How does an antibody grip a proline-rich loop and the neighboring helix at once, when the surface mixes hydrophobic side chains, charges and bare backbone? That is the problem posed by this site on the enamine deaminase RidA from Micrococcales. All structures and binding effects here are computed, not measured.

Target sequence: MTTQRKTTTHINPPELHASPLFSWAVRVPAGFDTIHLGGHDGVGPDGAVVGPGMAEQTRQALANLRTTVEAAGAQVTDIVAWRILYVDGADLQEGVAAFGEFWPREAAPPAITVVKVLDVGPPGALVEIEAVAAVAP

Starting Fv, the first baseline: VH: QVQLQQSGPGLVKPSQTLSLTCAISGDSVSSEEYLWNWIRQSPSRGLEWLGRIFYSDRWKNDYALSVKSRITINPDTSKNQFSLQLNSVTPEDTAVYYCARSPVTNNSVFDIWGQGTLVTVSS VL: DIQMTQSPSSLSASVGDRVTITCRASQTIYYWLAWYQQKPGKAPKLLIYAFFYLESGVPSRFSGSGSGTDFTLTISSLQPEDFATYYCQQYYSGATFGQGTKVEIK

Computed backbone of the complex, before any changes:
């Protein structure tokens, strides 16, 4: 075995339409730990949404997710896949901007699915974010 | 640092072929990380994407529908260049022509441009 | 095709002014919007992509915002080197550019 760490590979075929906000695929080599991050909402410590707007809720959901990622012994950039659920009527562009502020620009973005839903649970919640992280051994 | 340097004649007669080249420094035309585009700018049509060439297992092209029947874009790996040929030109093809780079991760946004070449189509 | 309409077509401003330029798409383009700066006799220069990301080397006084069909480029404190024509470009479906907004010194 080499002394060099294995890394993930982000796959973006040039034939496909491309965006700096997502990768079409992420390959994770064998031997990585897989961490499944459950849905995180824009709620404070009391479980209530932090405000009525998409921007503040998305920022809080991402902050909560960072807390969970770090507690799991990983970094935000270890995330290889996002699943973003947003309620019909929420301002998607505010969510996109919050995500862009959160993710380091020099890091290749994860694979992303965005789905519009009727409800995500907590009263007034506009967004729920789940993810998969992969940590090198 | 990457630079794009254009060359070619600035005057072309109607019905003839417009030919331009774009020389790349600081990158390779065969890099799989980039696409190599041609864009033109005229008072009547504004900025208009014409087409591109890129390498992915082989050389591939995408051409705008408006010019697809008349346009050819080719690489020249030995000179690290790519070319534009536009056949059967009319005065409506008079424009400033730019070559431009786009990254594979944001392939319809043009992050580096050549200096531009005014091409006048005149009888 | 998706049409991009900029307003105003031109404006006059002084150094230090806050300048806003708008761009409207004929249908939703979500976040797929870029802004370019062009000085006379020069090629366009990419400023912003994905409606709000600053391209490397672009001063932080430039910012982008928007909502579906309506997008804004803001220069928070206009500098002498910012007098130019600004173009928006959608890249949701194909690539189409706005007609430009000329920013002139007052």
């Amino acid at each position: 075995m080499t002394t060099q760490r294995k890394t993930t590979t982000h796959i973006n075929p040039p034939e496909l339409h491309a965006s700096p906000l997502f990768s079409w695929a992420v390959r994770v080599p064998a031997g990585f730990d897989t961490i499944h991050l459950g849905g995180h909402d824009g709620v404070g410590p009391d479980g209530a949404v932090v405000g009525p707007g998409m921007a503040e809720q998305t920022r809080q959901a991402l902050a909560n997710l960072r807390t969970t990622v770090e507690a799991a012994g990983a970094q935000v950039t270890d995330i290889v896949a996002w699943r973003i659920l947003y309620v019909d009527g929420a301002d998607l562009q505010e969510g996109v901007a919050a995500f862009g502020e959160f993710w380091p620009r020099e890091a290749a973005p994860p694979a992303i699915t965005v789905v519009k839903v009727l409800d995500v649970g907590p009263p007034g919640a506009l967004v729920e974010i789940e993810a998969v992280a992969a940590v090198a051994p | 640092q990457v630079q794009l340097q254009q060359s070619g004649p600035g005057l072309v007669k109607p019905s003839q072929t417009l030919s331009l080249t774009c020389a790349i420094s600081g990158d390779s035309v065969s890099s799989e990380e980039y696409l190599w585009n041609w864009i033109r700018q005229s008072p009547s049509r504004g900025l208009e994407w014409l087409g591109r060439i890129f390498y992915s297992d082989r050389w591939k092209n995408d051409y705008a529908l408006s010019v697809k029947s008349r346009i050819t874009i080719n690489p020249d790996t030995s000179k690290n260049q790519f070319s534009l040929q536009l056949n059967s030109v009319t005065p409506e093809d008079t424009a400033v022509y730019y070559c431009a780079r786009s990254p594979v991760t944001n392939n319809s946004v043009f992050d580096i441009w050549g200096q531009g070449t005014l091409v006048t189509v005149s009888s | 095709d998706i049409q991009m309409t900029q307003s105003p077509s031109s404006l006059s401003a002084s150094v230090g002014d806050r300048v806003t330029i708008t761009c409207r798409a004929s249908q939703t383009i979500y976040y797929w919007l870029a802004w370019y700066q062009q000085k006379p006799g020069k090629a366009p220069k990419l400023l912003i992509y994905a409606f709000f990301y600053l391209e490397s080397g672009v001063p932080s006084r430039f910012s982008g915002s928007g909502s579906g069909t309506d997008f804004t480029l803001t220069i928070s404190s206009l500098q002498p080197e910012d007098f130019a024509t600004y173009y928006c470009q959608q890249y949701y479906s194909g690539a189409t550019f706005g007609q430009g907004t000329k920013v002139e010194i007052k």

Numbering runs sequentially along each chain, not by an antibody scheme. Binder residues are marked HC (heavy chain) or LC (light chain), and unmarked residues belong to the target. The site comprises the target loop from P14 to F22, the helical stretch from L92 to G100, and the flanking D91 and R105.

Step 1 is HC K60S with LC A50E, and the predicted binding verdict is strongly unfavorable. In the baseline, HC K60 forms a salt bridge with E15 and LC A50 rests against L21. The variant cannot be placed reliably on the target. Removing a charge pair and putting a carboxylate beside a leucine could each be responsible.

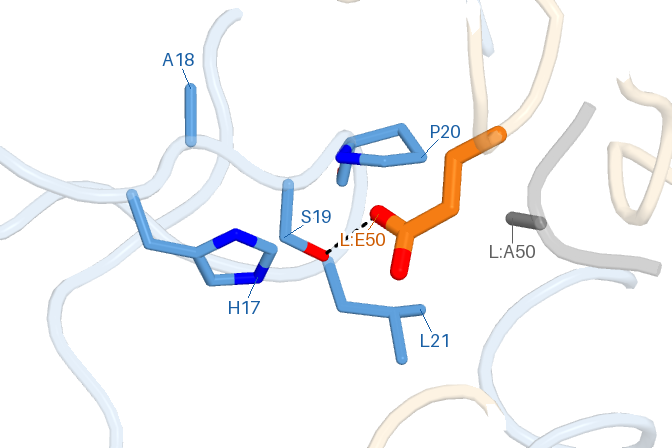
LC A50E beside target residues H17 to L21, with the old side chain gray, the new one orange and the target blue. Here and below, any dashes link polar atoms that lie close in one sampled model; some don't hold up in repeat predictions, and the text doesn't count them.

Step 2 is LC Y31R, and its modelled consequence for complex formation is a large loss. The CDR-L1 tyrosine spans loop and helix, touching S19, L21 and V96 and hydrogen bonding to S19. Arginine yields no dependable docking, probably because a flexible, charged side chain suits this largely hydrophobic junction poorly.

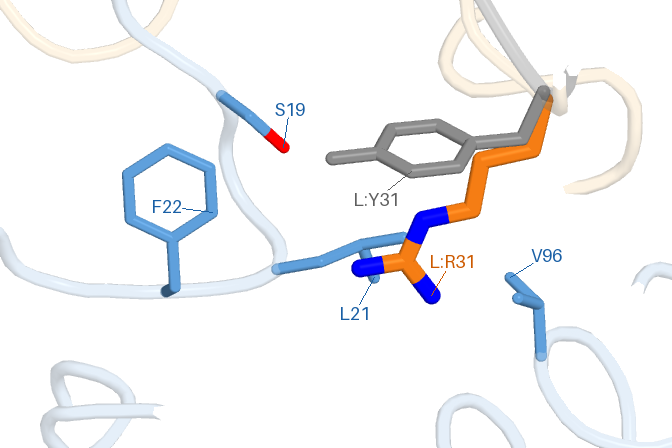
LC Y31R overlaid on the baseline pose, with target S19, L21, F22 and V96.

After HC N107E in step 3, predicted affinity is much lower. This CDR-H3 asparagine hydrogen bonds to the backbone of P14, L16 and A18. The variant's placement is uncertain, but the chemistry suggests a reason: an amide can donate hydrogen bonds to backbone carbonyls, and a carboxylate cannot.

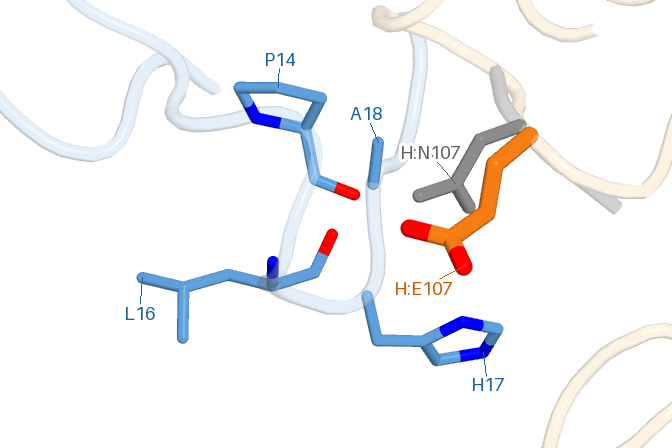
HC N107E overlaid on the baseline pose, with target P14, L16, H17 and A18.

Looking at step 4, HC V104S/N106F with LC Y49L/Y92R, the computed verdict is heavily unfavorable. HC V104 normally lies against P14, HC N106 and LC Y49 both meet P20, and LC Y92 only grazes H17. No clear binding mode emerges. Disturbed packing around the prolines is plausible, though no single substitution can be blamed.

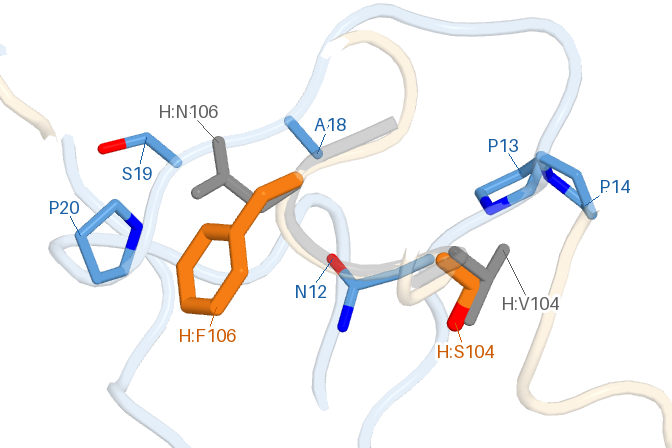
HC V104S/N106F near target N12 to P14 and A18 to P20.

Step 5 combines HC N107I/S108N with LC F51M/L54W, and the expected consequence is a large loss of binding, with no trustworthy pose. In the baseline, HC S108 brushes H17, LC F51 covers Q93 and V96, and the LC L54 backbone bonds to R105. Isoleucine cannot make the side-chain hydrogen bonds of HC N107, which makes it a suspect given step 3, but the others may contribute.

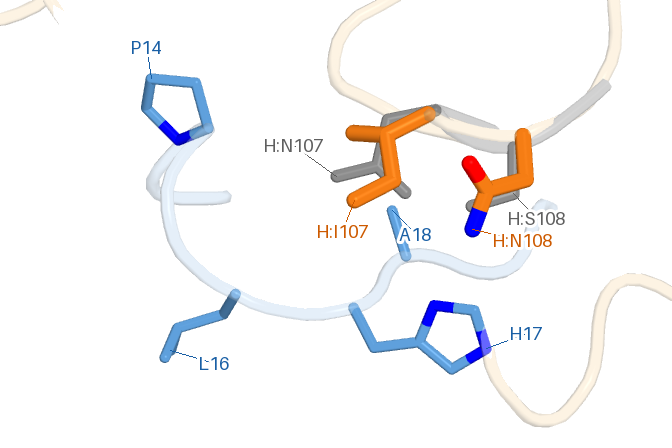
HC N107I/S108N overlaid on the baseline pose, with target P14, L16, H17 and A18.

After LC Y49G in step 6, modelled affinity is far lower. This framework tyrosine leans on P20, and with glycine the complex has no well-defined arrangement. Aromatic rings pair well with proline, so the cost may come from lost packing, or from loosening the adjacent CDR-L2.

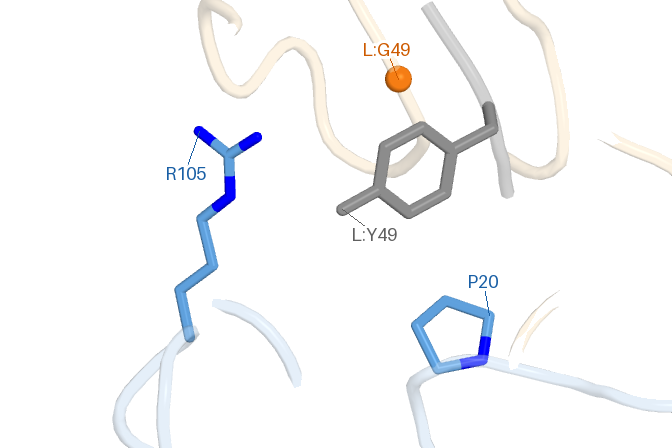
LC Y49G with target P20 and R105.

For step 7, LC Y30E, the predicted verdict is favorable. This CDR-L1 position keeps its backbone hydrogen bond to Q93 and now also contacts L92. No salt bridge appears, so the benefit may reflect a better fit against the helix more than the charge. This becomes the baseline.

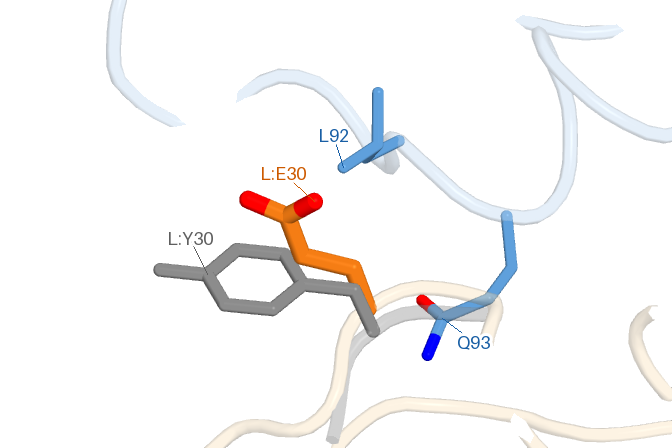
LC Y30E with target L92 and Q93.

Step 8 is HC T105Q/S108N, and the computed effect on complex formation is a large loss. HC 105 gives up its backbone-to-backbone hydrogen bond with S19, while HC N108 gains packing and a hydrogen bond with H17, and LC Y53 reaches P20. Added contacts evidently guarantee nothing. CDR-H3 may accommodate the larger side chains poorly, and neither is kept.

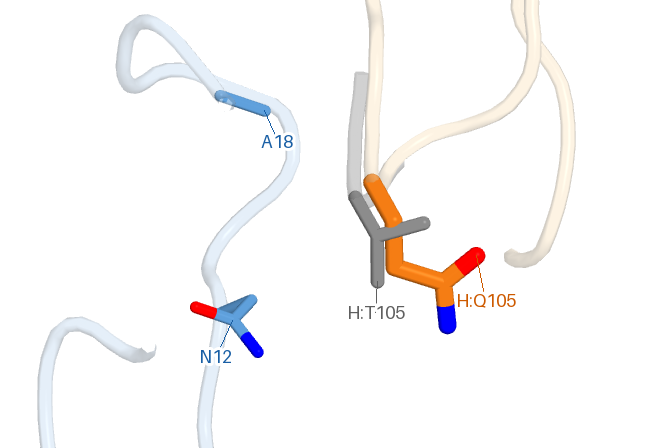
HC T105Q with target N12 and A18.

After step 9, HC V29I/S56H with LC Y91S/A95R, predicted affinity is higher. In CDR-H2, HC H56 retains the serine's contact with P14 and hydrogen bond to E15, and adds packing against E15. LC S91 preserves the backbone bond to H17, while HC 29 and LC 95 make no lasting target contact before or after. LC Y31 loses its hydrogen bond to S19. The histidine is a tempting explanation, but it is not tested alone. All four substitutions enter the baseline.

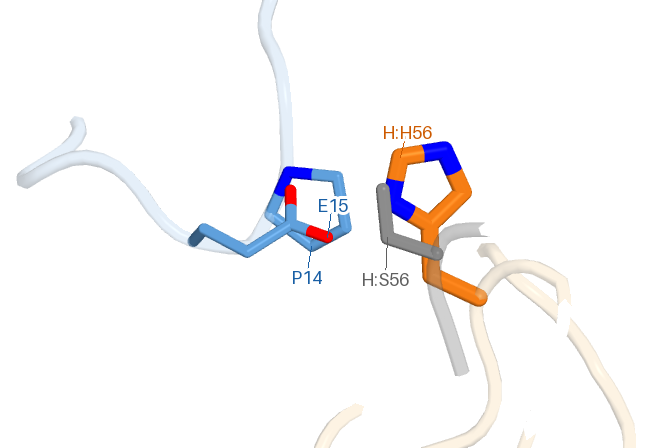
HC S56H with target P14 and E15.

Looking at step 10, HC T105S/S108A with LC E30R/Y92N, the modelled verdict is neutral. LC R30 makes the same L92 and Q93 contacts as glutamate despite the reversed charge. Both HC positions remain peripheral, and LC 92 loses its faint touch on H17. Nearby, LC Y31 trades S19 for F22, and LC F71 meets Q93. The baseline stays.

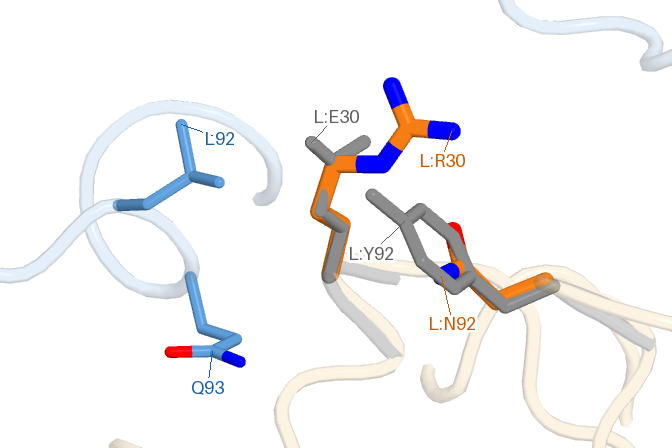
LC E30R/Y92N with target L92 and Q93.

Step 11 pairs HC R52K with LC Y31F, and the predicted consequence for binding is a gain. LC F31 keeps S19, L21 and V96 and adds F22. The tyrosine's hydrogen bond is already gone as of step 9, so dropping the hydroxyl plausibly suits these nonpolar neighbors. HC 52 loses a marginal contact with P14, HC N107 gains a backbone-to-backbone bond with A18, and LC F71 settles against Q93. Either substitution may contribute, and both carry forward.

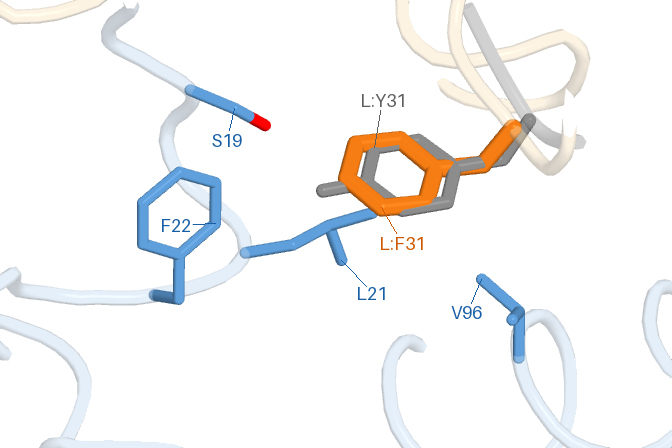
LC Y31F with target S19, L21, F22 and V96.

After LC F31V/L54F in step 12, expected affinity is much lower. LC V31 reaches only V96 and lets go of the loop, whereas LC F54 retains the backbone bond to R105. LC W32 shifts from A18 to L21, and the hydrogen bonds from HC H56 to E15 and LC S67 to D91 disappear. The likelier culprit is valine, which is hydrophobic but too short to span the junction.

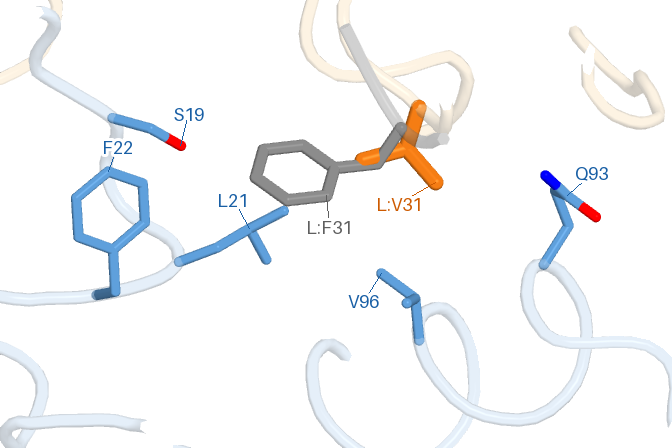
LC F31V with target S19, L21, F22, Q93 and V96.

For step 13, LC W32N/S91K, the computed verdict is strongly unfavorable. The tryptophan covers H17, A18, S19 and F22, while asparagine engages only H17. LC K91 hydrogen bonds to H17 and A18, and LC F31 gains helix contacts, but HC N107 loses its newest bond to A18 and LC E30 leaves L92. The new polar bonds apparently cannot replace a broad aromatic surface.

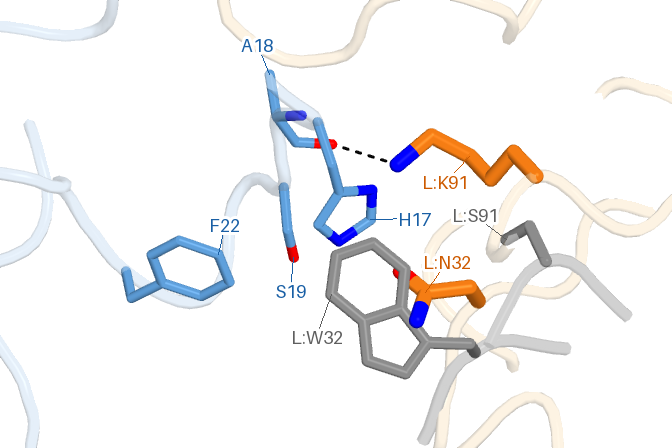
LC W32N/S91K with target H17, A18, S19 and F22.

Step 14 is HC T105I with LC E30T, which makes no appreciable difference to predicted binding. LC T30 keeps the L92 packing and Q93 backbone bond, and HC I105 skims A18 to P20 just as the baseline threonine now does. Since that threonine no longer bonds to S19 either, losing the bond is a weak explanation for step 8. Neither substitution is kept.

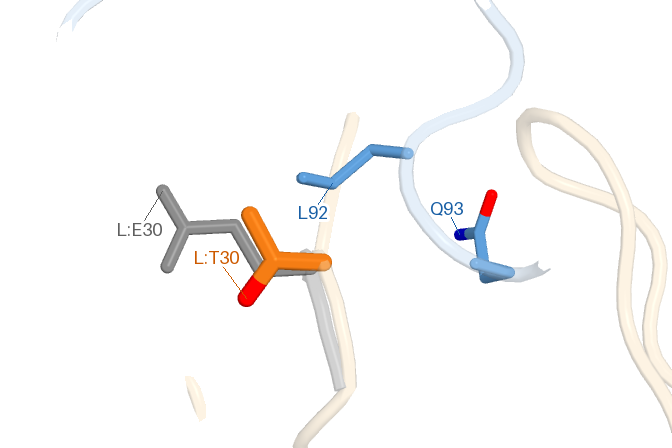
LC E30T with target L92 and Q93.

The best design is the step 11 baseline, carrying HC V29I/R52K/S56H and LC Y30E/Y31F/Y91S/A95R. It is predicted to bind far better than the start, and its interface is modelled with confidence.

Final sequence: VH: QVQLQQSGPGLVKPSQTLSLTCAISGDSISSEEYLWNWIRQSPSRGLEWLGKIFYHDRWKNDYALSVKSRITINPDTSKNQFSLQLNSVTPEDTAVYYCARSPVTNNSVFDIWGQGTLVTVSS VL: DIQMTQSPSSLSASVGDRVTITCRASQTIEFWLAWYQQKPGKAPKLLIYAFFYLESGVPSRFSGSGSGTDFTLTISSLQPEDFATYYCQQSYSGRTFGQGTKVEIK

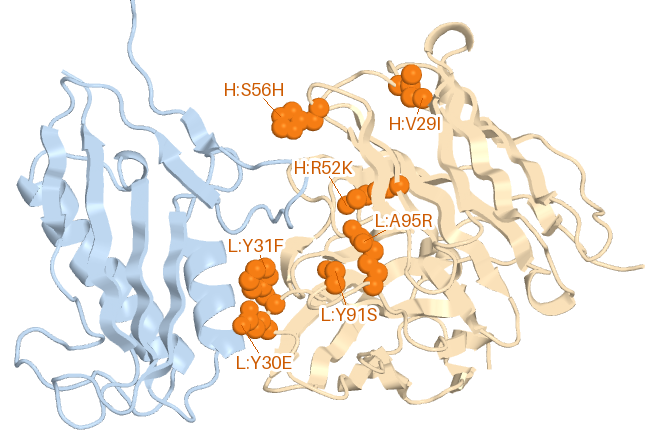
The final complex, with the target pale blue, the binder pale orange and the side chains that differ from the start as orange spheres.

For this target, the predictions favor aromatic coverage combined with precise hydrogen bonding to the loop backbone. That means an amide at HC 107, a ring at LC 31 (phenylalanine in the best design) bridging loop and helix, and LC Y49 against P20. Single substitutions support these three most directly. Combined substitutions also argue for keeping LC W32 across the loop, a small nonpolar LC 50 beside L21, and a positive HC 60 opposite E15. HC F54, HC H56 and HC V104 surround P14, and the aromatics at LC 51 to 53 cover the helix, though their individual contributions are untested.

LC 30 appears tolerant, with glutamate, arginine and threonine making the same contacts, and HC 105 seems to accept serine or isoleucine. The predictions argue against charge near L21, shrinking the central aromatics and removing the hydrogen bond donor at HC 107. More tentatively, they also disfavor enlarging HC 108.